Antibody Fv design against SdhE

The target is the FAD assembly factor SdhE from Psychrobacter arcticus.

Target sequence: MTINNQPEPTNEQRRIIYQARRGLKELDFYFEPYIKELYLTAEAAEQESFAQMLTHEDPDLLDYFTNQSRPEDDAMWALVNKIKTWRHSKSLS

Starting Fv, with the heavy chain (HC) and light chain (LC) each numbered sequentially: VH: EVQLVQSGAEVKKPGESLKISCKGSGYNVDDLEIGWVRQMPGKGLEWMGLIIFEYLVSEYSPSFQGQVTISADKSITTAYLQWSSLKASDTAMYYCARVVSGISDKYDSWGQGTLVTVSS VL: DIVMTQTPLSSPVTLGQPASISCRSSQSILFFGEISLLSWLQQRPGQPPRLLIYEASNRFSGVPDRFSGSGAGTDFTLKISRVEAEDVGVYYCMQDLKKPPTFGGGTKVEIK

Every structure and binding outcome described here is a computed prediction, not a measurement.

The first variant is HC Asp31Asn + HC Ser104Gly. In the starting design, HC Asp31 has no consistent contact with the target, and HC Ser104 only grazes target Lys25. Predicted binding is essentially unchanged, and neither change is kept. HC Asn31 brushes target Met1 and Lys36, while HC Gly104 stays at the edge of target Lys25. Both positions seem too peripheral for these substitutions to matter much.

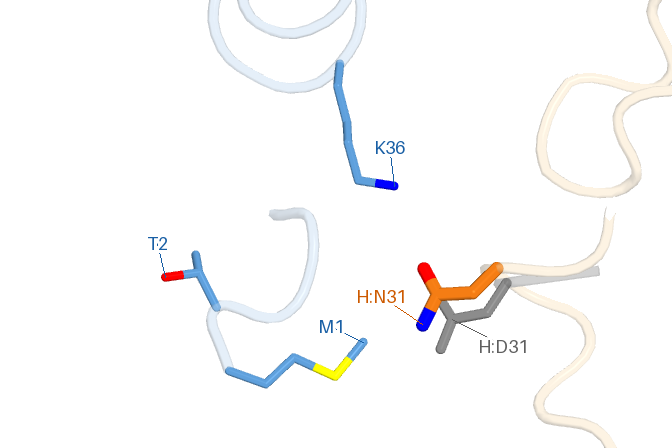
HC Asp31Asn with target Met1, Thr2 and Lys36, showing the old side chain in gray, the new one in orange and target residues in blue. Dashes in these pictures mark polar contacts in a single prediction; a bond that most other predictions lack is treated as absent in the text.

HC Leu50Glu puts an acid in CDR-H2, where the leucine just reaches target Arg21. The variant scores level with the starting design and is set aside. HC Glu50 forms a salt bridge with target Arg21, but HC Glu33 loses its own bridge to that arginine, so one ion pair may simply replace another.

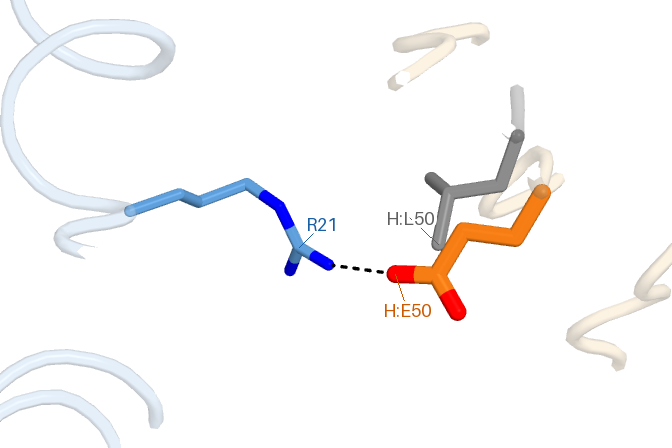
HC Leu50Glu beside target Arg21.

HC Glu59Trp replaces a CDR-H2 glutamate that lies against target Arg21 and forms a salt bridge with it. This change is expected to enhance affinity, and the variant becomes the best design so far. The tryptophan rests against target Ile17, Tyr18 and Arg21 and hydrogen bonds to the backbone of that tyrosine. Nearby, HC Val57 gains contact with target Arg14. Covering this partly hydrophobic surface with a broad indole ring is probably worth more than the lost charge pair.

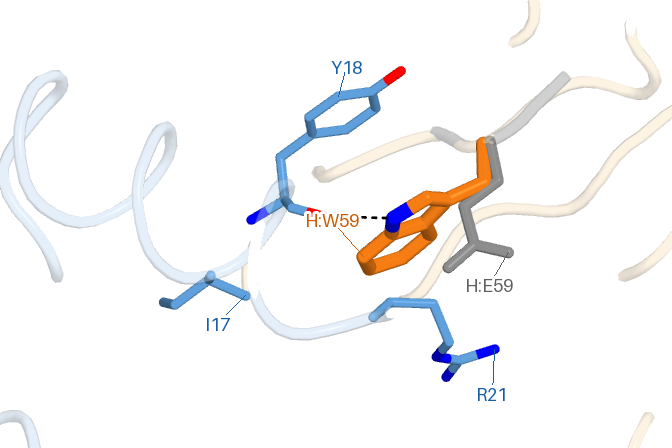
HC Glu59Trp with target Ile17, Tyr18 and Arg21.

The next variant adds HC Tyr55Trp + LC Leu97His. HC Tyr55, in CDR-H2, touches target Ile17 and Ile35 and hydrogen bonds through its backbone to target Arg14. LC Leu97, in CDR-L3, shares a main-chain hydrogen bond with target Lys25. Predicted binding is stronger, and both changes are carried forward. The backbone bonds survive, HC Trp55 extends its packing to target Pro9 and Lys36, and LC His97 lies against target Glu26 and hydrogen bonds to it. Either the larger ring or the new polar partner for the glutamate could be responsible, and this variant alone cannot separate them.

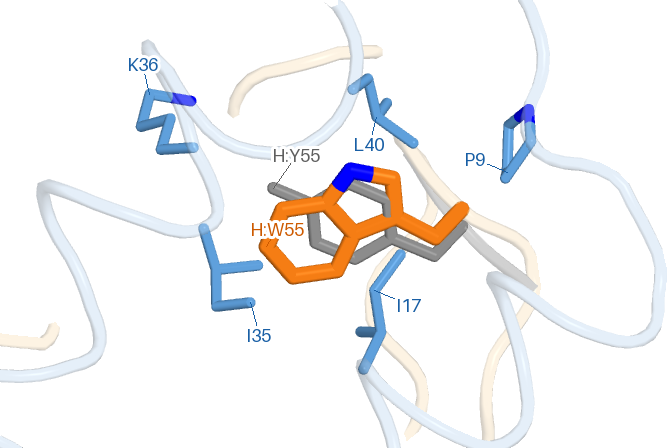
HC Tyr55Trp among target Pro9, Ile17, Ile35, Lys36 and Leu40.

HC Trp55Phe changes the ring that contacts target Pro9, Ile17, Ile35 and Lys36. The predicted effect is neutral, so the tryptophan stays. Phenylalanine keeps the backbone bond to target Arg14 and settles against target Ile17, Lys36 and Leu40. This patch appears to accept aromatic rings of different sizes.

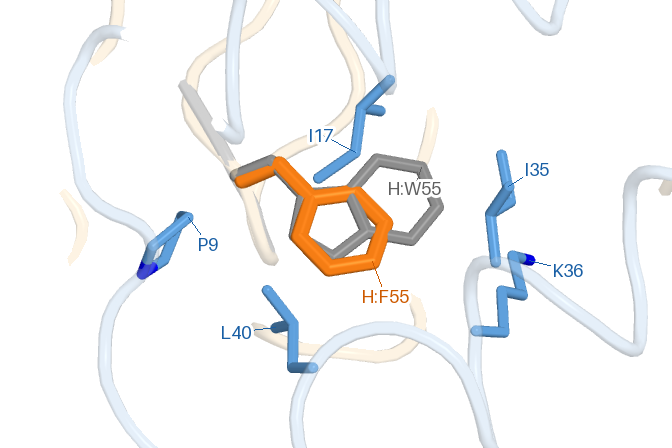
HC Trp55Phe with target Pro9, Ile17, Ile35, Lys36 and Leu40.

HC Glu33Arg reverses the charge of a CDR-H1 residue that forms a salt bridge with target Arg21. The variant scores about the same as the best design so far and is not adopted. The new arginine sits close to the like charge of target Arg21 but pairs with target Glu32, while HC Asp105 picks up a bridge to target Arg21. With both charges available on this part of the target, the gains and losses plausibly cancel.

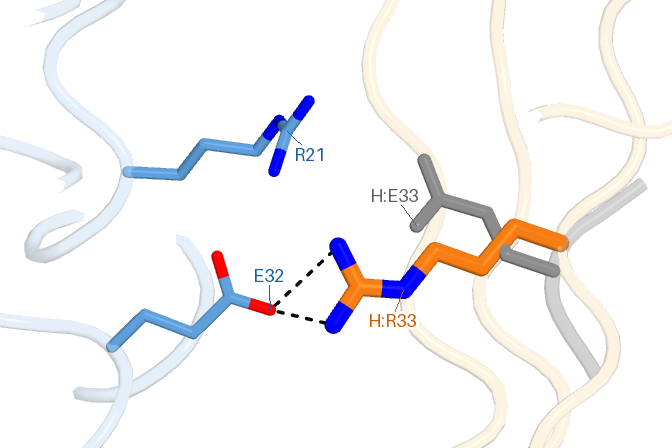
HC Glu33Arg with target Arg21 and Glu32.

LC Lys98Met alters a CDR-L3 residue in only glancing contact with target Gly23. No shift in affinity is predicted, and the lysine is retained. Methionine merely skims target Gly23 and Leu24, which suggests that it finds little surface to bury.

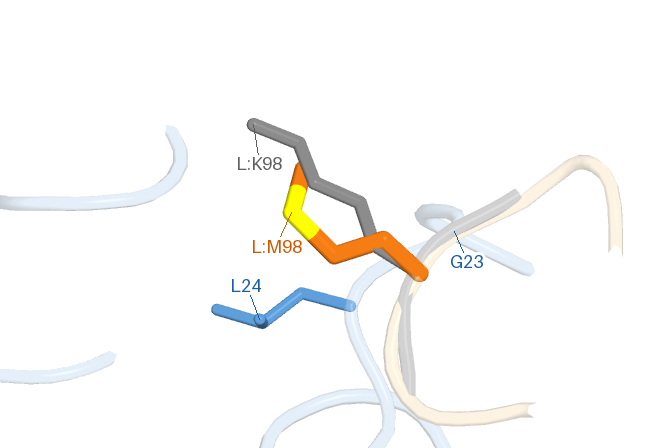
LC Lys98Met near target Gly23 and Leu24.

HC Trp59Glu + LC His97Leu returns two positions to their starting residues. HC Trp59 covers target Ile17, Tyr18 and Arg21, and LC His97 hydrogen bonds to target Lys25 and Glu26. The variant is predicted to bind far more weakly and is discarded. HC Glu59 recovers the salt bridge to target Arg21 but gives up target Ile17 and Tyr18, and LC Leu97 keeps only the main-chain bond to target Lys25. Losing packing and a hydrogen bond at each site likely explains the drop, though the share of each is not resolved here.

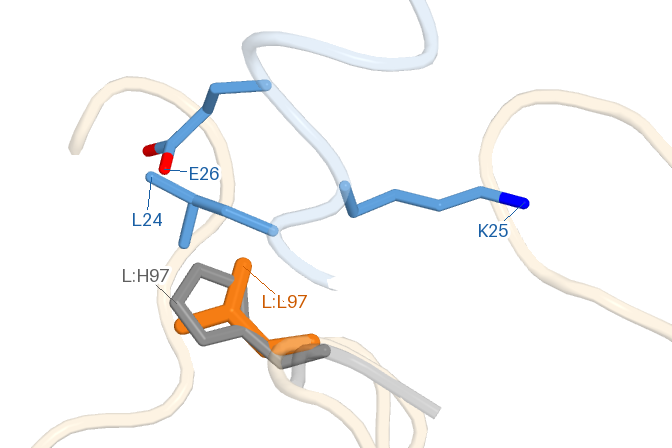
LC His97Leu with target Leu24, Lys25 and Glu26.

HC Asp30Arg swaps the charge of a CDR-H1 residue that lightly touches target Asn4 and Lys36. Predicted binding stays about where it was, and the change is dropped. The arginine leans on target Asn4 and hydrogen bonds to its backbone, but HC Glu54 loses both its hydrogen bond to that asparagine and its salt bridge to target Lys36. This looks like an even exchange at the rim of the interface.

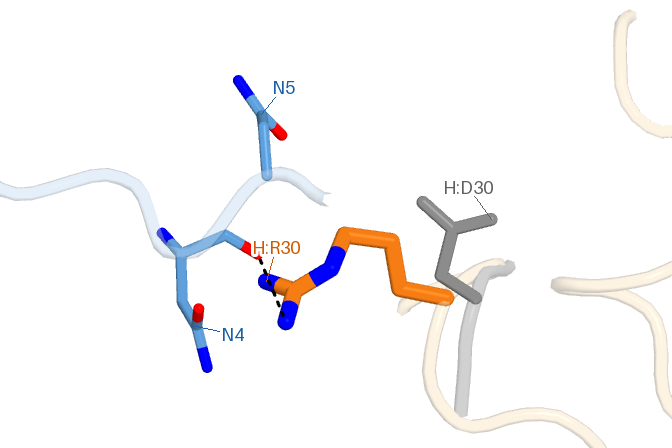
HC Asp30Arg beside target Asn4 and Asn5.

HC Trp59Glu, now on its own, replaces the ring lying over target Ile17, Tyr18 and Arg21. The variant scores below the best design so far, so the tryptophan remains. Glutamate again engages only target Arg21, and both HC Trp55 and HC Val57 lose contacts with target Arg14, supporting the idea that the indole holds this stretch of CDR-H2 against the target. The predicted loss is smaller than when LC His97Leu accompanies the change, which implies that LC His97 makes a contribution of its own.

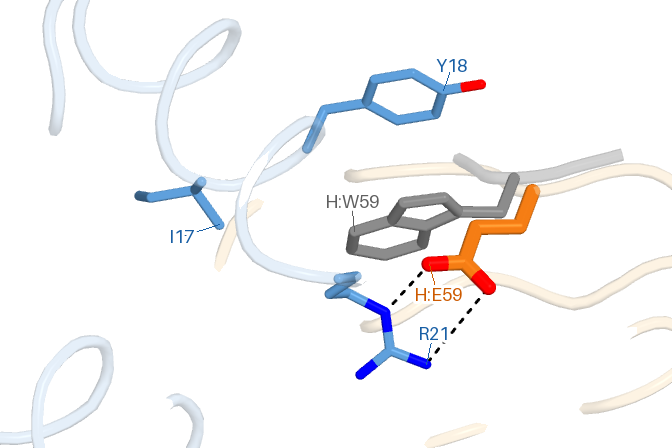
HC Trp59Glu with target Ile17, Tyr18 and Arg21.

HC Leu50Glu comes up again, this time alongside HC Trp55, HC Trp59 and LC His97, with the leucine still making only marginal contact with target Arg21. The predicted effect is slightly positive, and the variant becomes the best design so far. HC Glu50 forms a salt bridge with target Arg21, and now HC Glu33 keeps its bridge too. LC Lys99 also comes against that arginine despite their like charges. One possible reading is that an acid at HC position 50 is more useful once HC Glu59 no longer competes for the same partner.

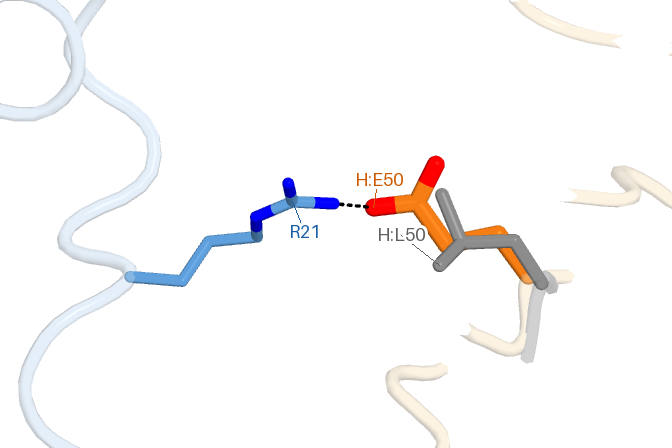
HC Leu50Glu and target Arg21.

HC Trp55Tyr restores the starting residue where tryptophan touches target Pro9, Ile17, Ile35 and Lys36. Predicted affinity is about the same, and the tryptophan is left in place. Tyrosine holds on to target Ile17 and Ile35 and keeps the backbone bond to target Arg14. The extra reach of tryptophan thus seems to add little, pointing to LC Leu97His as the likelier source of the gain when the two were introduced together.

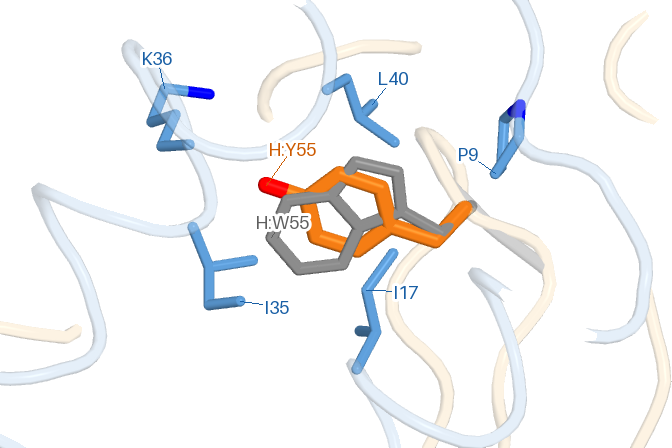
HC Trp55Tyr among target Pro9, Ile17, Ile35, Lys36 and Leu40.

HC Trp55Leu + HC Asp105Ala changes both the ring on the patch around target Ile17 and Ile35 and the CDR-H3 aspartate that forms a salt bridge with target Lys25. Together they are expected to reduce affinity sharply, and neither is kept. HC Leu55 still contacts target Ile17, Ile35 and Lys36, whereas HC Ala105 hardly reaches target Lys25. HC Trp59 also loses its hydrogen bond to target Tyr18. The missing salt bridge is a plausible cause, but so is the absence of an aromatic ring at HC position 55, since neither change is tested alone.

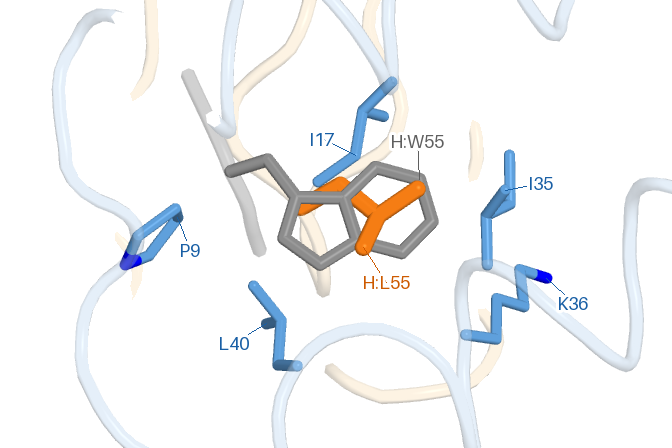
HC Trp55Leu with target Pro9, Ile17, Ile35, Lys36 and Leu40.

HC Trp59Leu puts an aliphatic side chain in place of the indole that spans target Ile17, Tyr18 and Arg21. Predicted binding is much weaker, and the tryptophan stays. Leucine touches target Tyr18 and Arg21 but misses target Ile17, and its side chain cannot donate a hydrogen bond to the tyrosine's backbone. Taken with the glutamate result, this suggests that the site rewards the breadth and NH group of the indole, and that hydrophobicity alone is not enough.

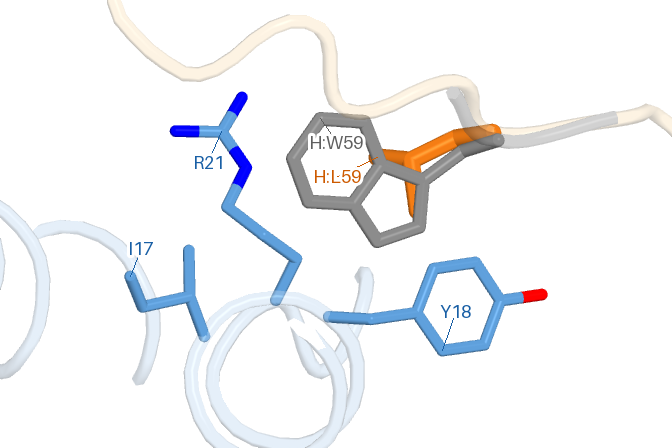
HC Trp59Leu with target Ile17, Tyr18 and Arg21.

HC Glu33Gln substitutes a neutral amide for one of the acids paired with target Arg21. The variant scores on a par with the best design so far and is not carried forward. Glutamine makes only faint contact with the arginine. HC Glu50 still supplies a salt bridge, which may cushion the loss, although the earlier tolerance of arginine suggests that HC position 33 is simply permissive.

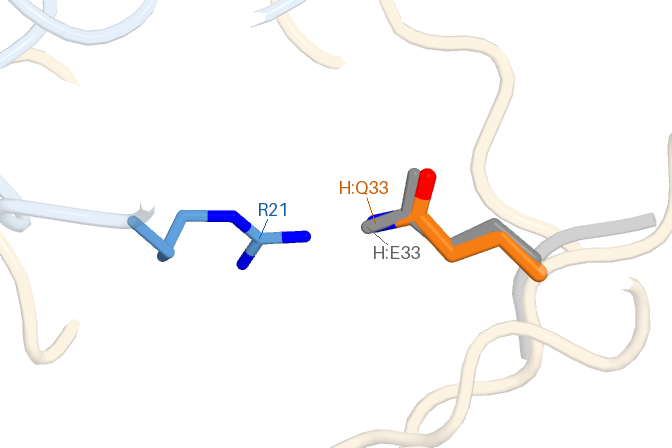
HC Glu33Gln beside target Arg21.

HC Ser101Asn lengthens a CDR-H3 side chain that sits at the fringe of target Arg21 and Glu32. The predicted effect is negligible, and the serine is retained. Asparagine hydrogen bonds to target Arg21 and rests against target Glu32. The contacts do not explain why these additions bring no gain.

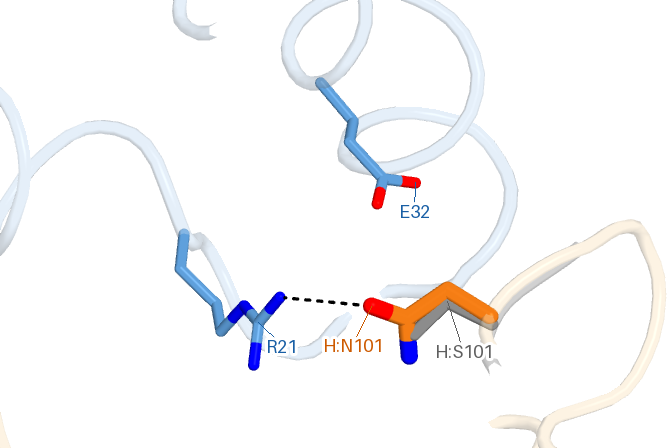
HC Ser101Asn with target Arg21 and Glu32.

The best design overall carries HC Leu50Glu + HC Tyr55Trp + HC Glu59Trp + LC Leu97His. It is predicted to bind far more tightly than the starting design, and its interface is modelled with confidence.

Final sequence: VH: EVQLVQSGAEVKKPGESLKISCKGSGYNVDDLEIGWVRQMPGKGLEWMGEIIFEWLVSWYSPSFQGQVTISADKSITTAYLQWSSLKASDTAMYYCARVVSGISDKYDSWGQGTLVTVSS VL: DIVMTQTPLSSPVTLGQPASISCRSSQSILFFGEISLLSWLQQRPGQPPRLLIYEASNRFSGVPDRFSGSGAGTDFTLKISRVEAEDVGVYYCMQDHKKPPTFGGGTKVEIK

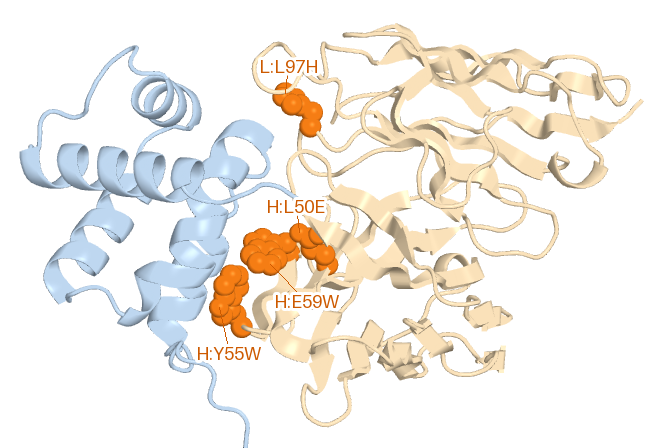
The whole final complex, with the target in pale blue, the binder in pale orange and the side chains that differ from the start as orange spheres.

The predictions most clearly favor tryptophan at HC position 59, where it covers target Ile17, Tyr18 and Arg21 and hydrogen bonds to the target backbone. They also favor histidine over leucine at LC position 97, apparently as a polar partner for target Glu26. Glutamate at HC position 50, facing target Arg21, adds a slight benefit, seen only with the other retained changes present. At HC position 55, tryptophan, tyrosine and phenylalanine serve about equally on the hydrophobic patch around target Ile17. LC Phe31 and Phe32 lie over the target helix bearing Glu26 and Phe29 in the final model, but they are never varied, so their importance is untested.

The predictions argue against glutamate or leucine at HC position 59, and against removing the HC position 55 ring together with the salt bridge from HC Asp105 to target Lys25. The changes tried at HC positions 30, 31, 33, 101 and 104 and LC position 98 make little computed difference, even when they add a hydrogen bond or a charge pair. Overall, the models favor broad aromatic packing around target Ile17 and Tyr18, supported by complementary polar side chains at target Arg21, Glu26 and possibly Lys25.